TolA is a bacterial protein of the Tol-Pal system, which helps maintain the cell envelope. The target here came from Tistrella TolA and may represent a single domain.

Target sequence: MQRNAQQTDQVSISDIAFIRSQIERRWSVPVGAPEAENLVVEVRIRLAPDGTVLSADVVDRARMSRPGEEAYRVAAESAVRAVRAASPLELPAGKYEQLKDIVLAFNPKNMVGR

The starting design was a 71-residue minibinder: SEDVEDEIRRIVIEYLRELIGFVEIVRNKLSRPDVTPRRRRRLLDILPYYAKSSYKEFIEKIAEALAAAAQ

The site on TolA ran along a helix from Ile13 to Arg25, with Phe18 near its middle, and took in the stretches from Ala86 to Pro92 and Lys109 to Arg114. Two binder helices faced it. All structures and binding outcomes here were predicted from models of the complex, not measured.

Each variant carried two binder mutations and was compared with the template, the best design up to that point.

## Variant 1

The first mutations were V26F and E57L, and predicted affinity worsened. The binder's Phe26 rested against TolA's Phe18, as valine had, so its extra bulk found no new partner. Leu57 could not make glutamate's hydrogen bond to TolA's Asn110, a plausible cost. The starting design remained the template.

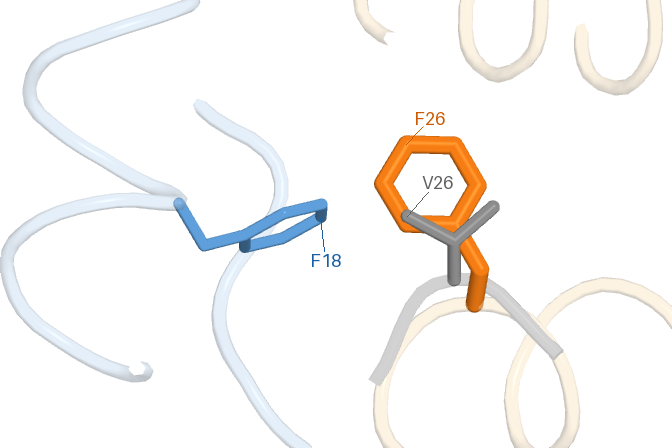
V26F beside TolA's Phe18, with the old side chain in gray, the new one in orange and target residues in blue. Here and below, any dashes link polar atoms that lie close in one sampled model; some don't hold up in repeat predictions, and the text doesn't count them.

## Variant 2

Incorporating R17E and Y50H boosted predicted affinity. Binder position 17 only grazed TolA's Ser14 either way. Tyr50 had leaned on TolA's Ala17, whereas the smaller His50 hydrogen-bonded to Ser21, which the binder's Tyr49 now touched too. That polar pairing may have outweighed the loss of the bond from binder Glu57 to TolA's Asn110. Both mutations entered the template.

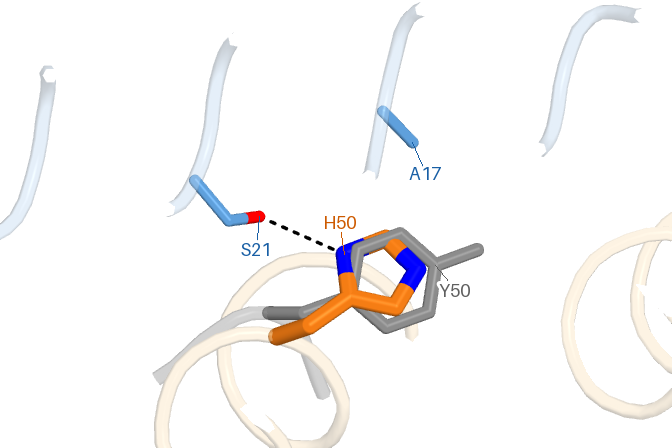
Y50H with TolA's Ala17 and Ser21.

## Variant 3

The E18I and L43K variant was predicted to bind far worse, and could not be placed reliably on the target. The binder's Glu18 had touched TolA's Ile13 and hydrogen-bonded to the Ser14 backbone, which an isoleucine side chain cannot do. Lys43 put a charge where leucine had met TolA's Phe18 and Glu90. Both were discarded.

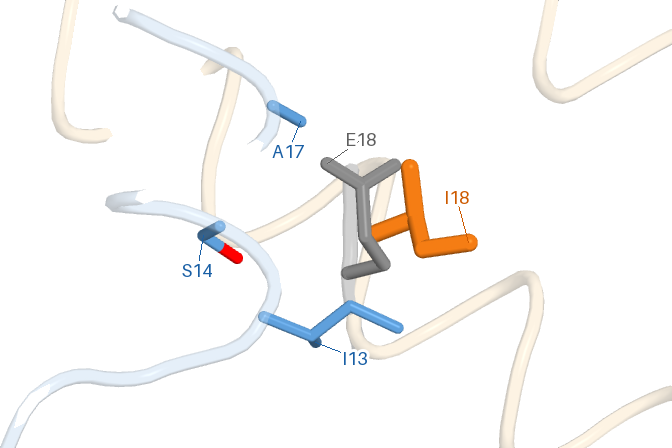
E18I overlaid on the template's pose, with TolA's Ile13, Ser14 and Ala17.

## Variant 4

With K29Y and L43V introduced, predicted affinity fell steeply. The binder's Lys29 had lain against TolA's Phe18, formed a salt bridge with Glu90 and hydrogen-bonded to the Leu91 backbone. Tyrosine reached only Glu90, through a neutral hydrogen bond. Val43 kept leucine's partners, making position 29 the likelier cause. The template stood.

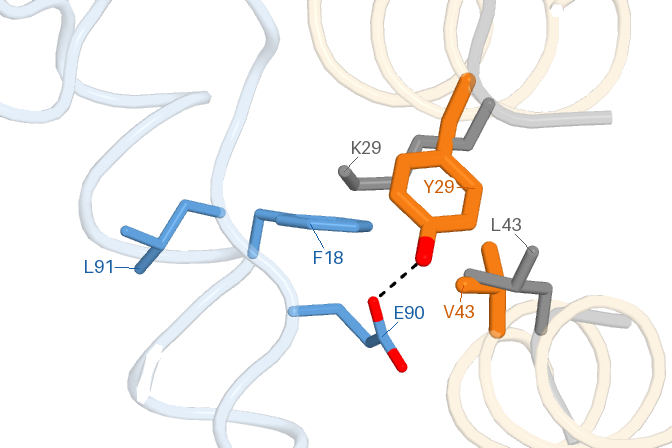
K29Y and L43V with TolA's Phe18, Glu90 and Leu91.

## Variant 5

Binding was modeled for N28F and Y49H, which hurt it badly and left the binder's position uncertain. Its Asn28 had merely brushed TolA's Ala93, but Tyr49 had spanned Ser21, Glu24, Arg25 and Arg114, hydrogen-bonding to Glu24 and Arg114. Histidine may have been too short for that job. Neither mutation was kept.

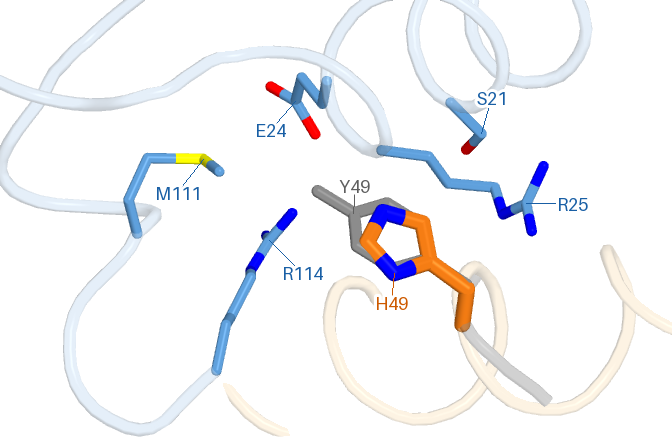
Y49H overlaid on the template's pose, with TolA's Ser21, Glu24, Arg25 and Arg114.

## Variant 6

Next came F22I and I25L, and predicted affinity worsened sharply. The binder's Ile22 held on to TolA's Ala17 and Phe18 but traded Ser21 for Ser14. Leu25 kept TolA's Phe18 and Pro92 while losing Ser14 and Asp15. Both replacements were hydrophobic, suggesting that shape mattered here as well as greasiness. The pair was dropped.

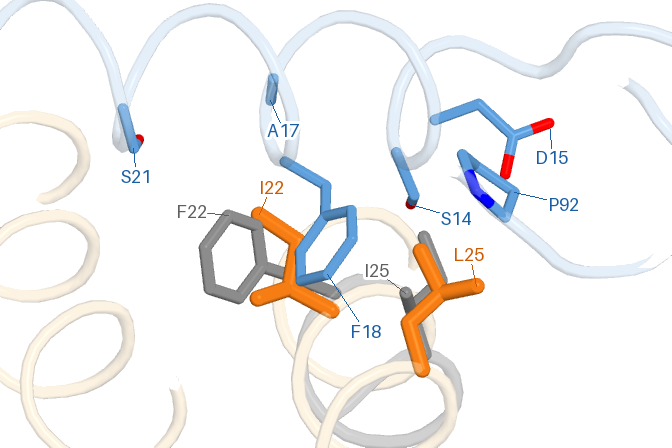
F22I and I25L with TolA's Ser14, Asp15, Ala17, Phe18, Ser21 and Pro92.

## Variant 7

Incorporating K29R and K52L left predicted affinity about the same. Arginine, also long and positive, reproduced lysine's contacts with TolA's Phe18, Glu90 and Leu91 backbone. Leu52 gave up only a glancing touch on TolA's Gly113. The template kept both lysines.

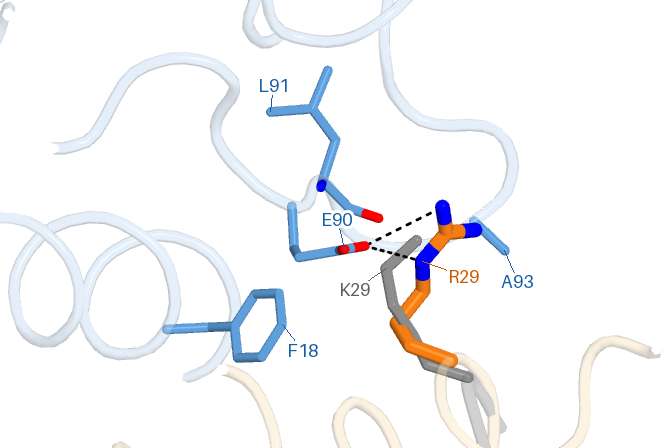
K29R with TolA's Phe18, Glu90 and Leu91.

## Variant 8

The F22V and K29F variant bound worse in the prediction. The binder's small Val22 reached only TolA's Ser14, abandoning Ala17, Phe18 and Ser21. Phe29 sat against TolA's Phe18, Glu90 and Leu91 but could form neither the salt bridge nor the hydrogen bond. Either loss could explain the decline, and neither mutation was retained.

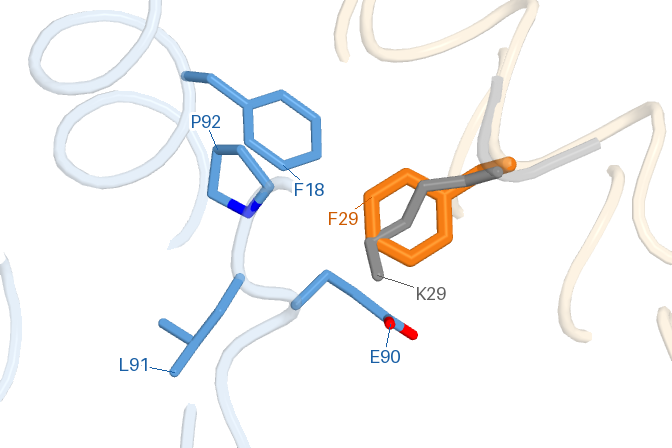
K29F with TolA's Phe18, Glu90 and Leu91.

## Variant 9

With K29Q and R42F introduced, predicted affinity fell. The binder's Gln29 hydrogen-bonded to TolA's Glu90 and Leu91 backbone, but lacked the charge and lost Phe18. Phe42 touched TolA's Gln22 in place of arginine's salt bridge to Glu90. Withdrawing positive charge from around that glutamate probably hurt, and the template was unchanged.

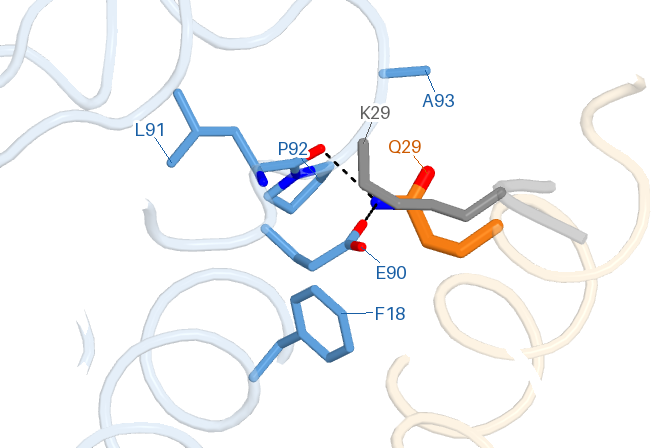
K29Q with TolA's Phe18, Glu90 and Leu91.

## Variant 10

Binding was modeled for D45E and E57Q, which helped it. In the template, binder Asp45 hardly reached TolA's Arg25, while glutamate, one carbon longer, formed a salt bridge with it. Neutral Gln57 settled against TolA's Asn110, which Glu57 had only skimmed. Both may have contributed, and both joined the template.

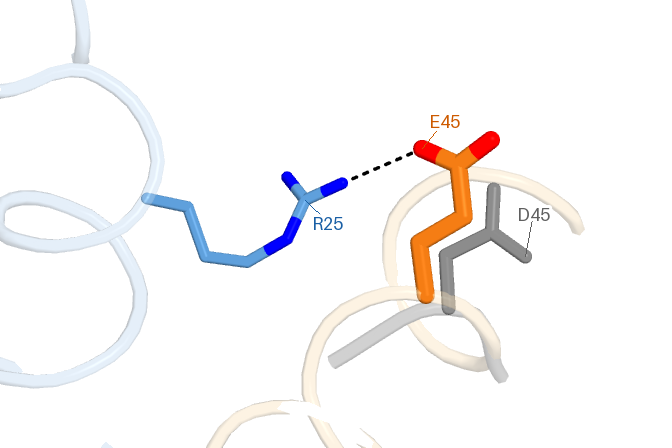
D45E with TolA's Arg25.

## Variant 11

G21Y and Y49E followed. Predicted affinity dropped dramatically, and no dependable binding arrangement emerged. Glu49 removed the binder's ring from TolA's Ser21, Glu24 and Arg25, and may have been repelled by Glu24. Tyr21 could also have crowded TolA's Ser14, which glycine had just brushed. Both were set aside.

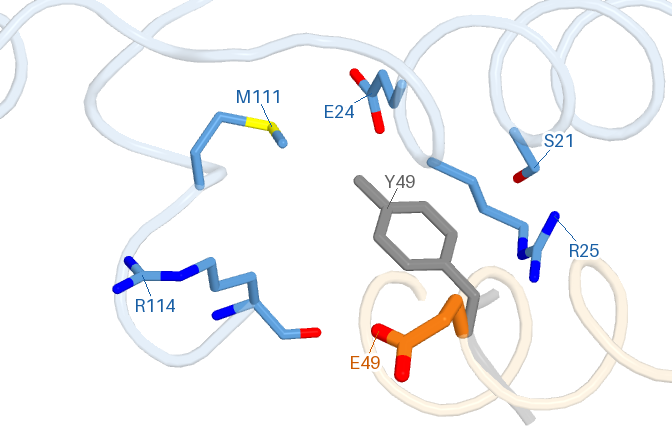
Y49E overlaid on the template's pose, with TolA's Ser21, Glu24 and Arg25.

## Variant 12

Incorporating K29E and Q57E greatly reduced predicted affinity. The binder's Glu29 found a hydrogen bond to TolA's Ala93 backbone, but put a negative charge beside Glu90, probably turning attraction into repulsion. Glu57 lost its hold on TolA's Asn110. The template stayed as it was.

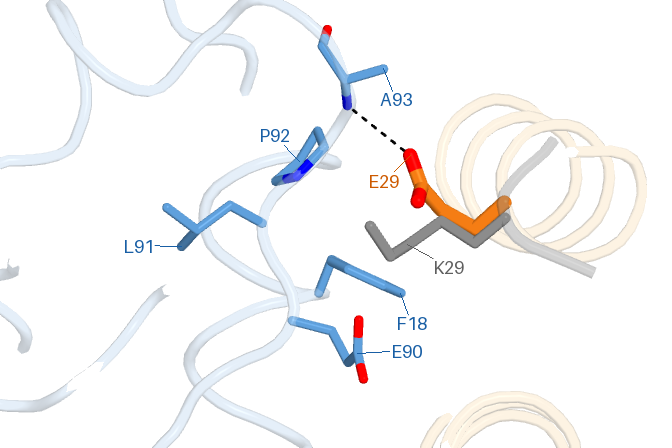
K29E with TolA's Glu90, Leu91 and Ala93.

## Variant 13

The K29H and R39D variant was predicted to bind far worse, with no trustworthy placement on TolA. The binder's Lys29 and Arg39 had each formed a salt bridge with TolA's Glu90. Histidine is shorter and mostly neutral, and aspartate is negative, so both bridges were presumably lost. Neither mutation went forward.

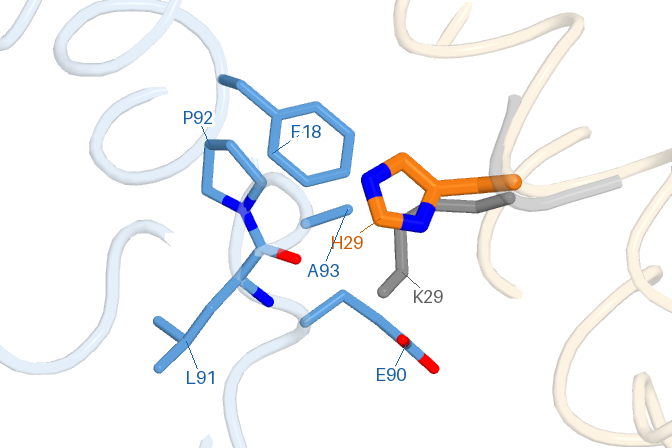
K29H overlaid on the template's pose, with TolA's Phe18, Glu90 and Leu91.

## Variant 14

With P48A and K52R introduced, predicted affinity rose. The binder's Lys52 had hydrogen-bonded to TolA's Gly113 backbone. Arginine, with its broader tip, kept that bond, added one to the Arg114 backbone and lay against Arg114. Position 48 made no lasting contact either way, though replacing proline may have steadied the helix.

Elsewhere, binder Arg42 swapped its bridge to TolA's Glu90 for a bond to the Ala86 backbone, close to the like-charged Arg25. This variant became the template.

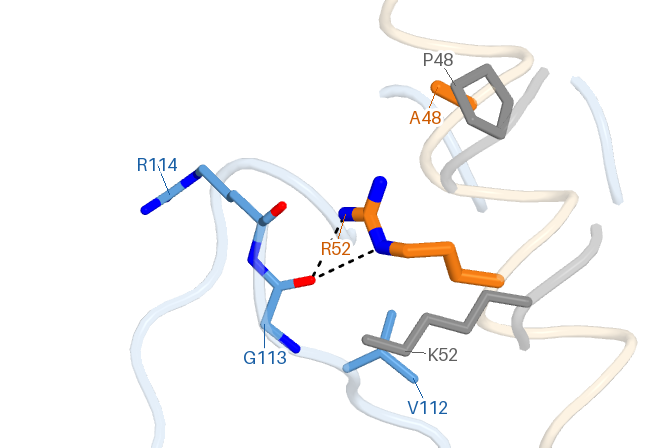
K52R and P48A with TolA's Val112, Gly113 and Arg114.

## Variant 15

Binding was modeled for I46F and H50R, which hurt it severely and left no convincing complex. The binder's Ile46 had nestled among TolA's Phe18, Gln22 and Arg25, while His50 hydrogen-bonded to Ser21. Both replacements were larger and may not have fitted against this helix. Both were rejected.

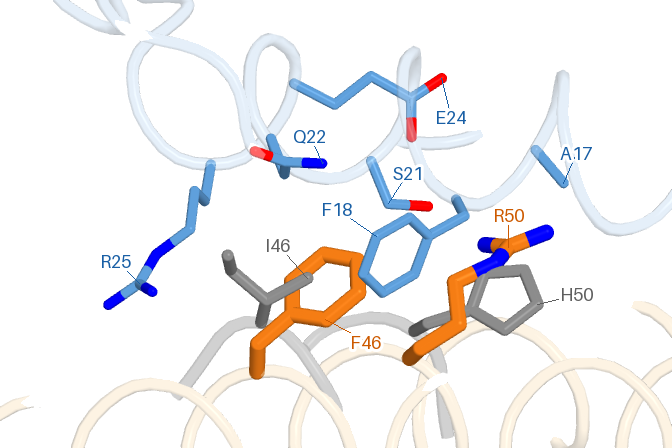
I46F and H50R overlaid on the template's pose, with TolA's Phe18, Ser21, Gln22 and Arg25.

## Variant 16

The mutations were Y49R and K56P, and predicted affinity worsened. The binder's Arg49 touched only TolA's Arg25, losing Ser21, Val112 and the hydrogen bond to Glu24. Pro56, liable to distort a helix, gave up lysine's contacts with TolA's Val112 and Lys109 backbone. The salt bridge from binder Glu45 to TolA's Arg25 also disappeared. The template was retained.

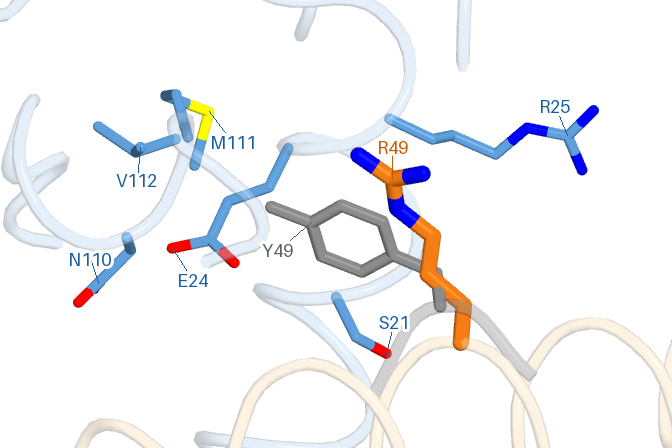
Y49R with TolA's Ser21, Glu24, Arg25 and Val112.

## What TolA wants from a binder

Variant 14 was the best design overall, carrying R17E, D45E, P48A, Y50H, K52R and E57Q. It was predicted to bind far better than the starting design, with a confidently modeled interface.

Final sequence: SEDVEDEIRRIVIEYLEELIGFVEIVRNKLSRPDVTPRRRRRLLEILAYHARSSYKQFIEKIAEALAAAAQ

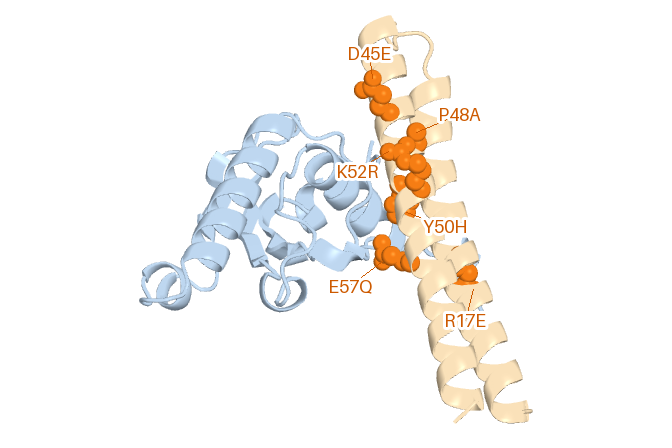
The final complex, with TolA in pale blue, the binder in pale orange and side chains changed from the start as orange spheres.

Because mutations came in pairs, each position's role is an inference. The predictions favored a closely fitted hydrophobic patch around TolA's Phe18, built from binder Phe22, Ile25, Val26 and Ile46, with Leu43 nearby. Beside it, they favored a long, positive side chain at binder position 29, lysine or arginine, joining Arg39 against TolA's Glu90.

Along TolA's helix, the preferred binder residues were Glu18 for the Ser14 backbone, His50 for Ser21, Glu45 for Arg25, and Tyr49 for broad contact and a hydrogen bond to Glu24. Toward TolA's C-terminus, binder Arg52 and Lys56 supplied backbone hydrogen bonds, while neutral Gln57 suited Asn110.

The predictions argued against removing or reversing the positive charge at binder position 29, replacing Tyr49, reshaping the hydrophobic patch, enlarging positions 46 and 50 together, or placing proline at 56.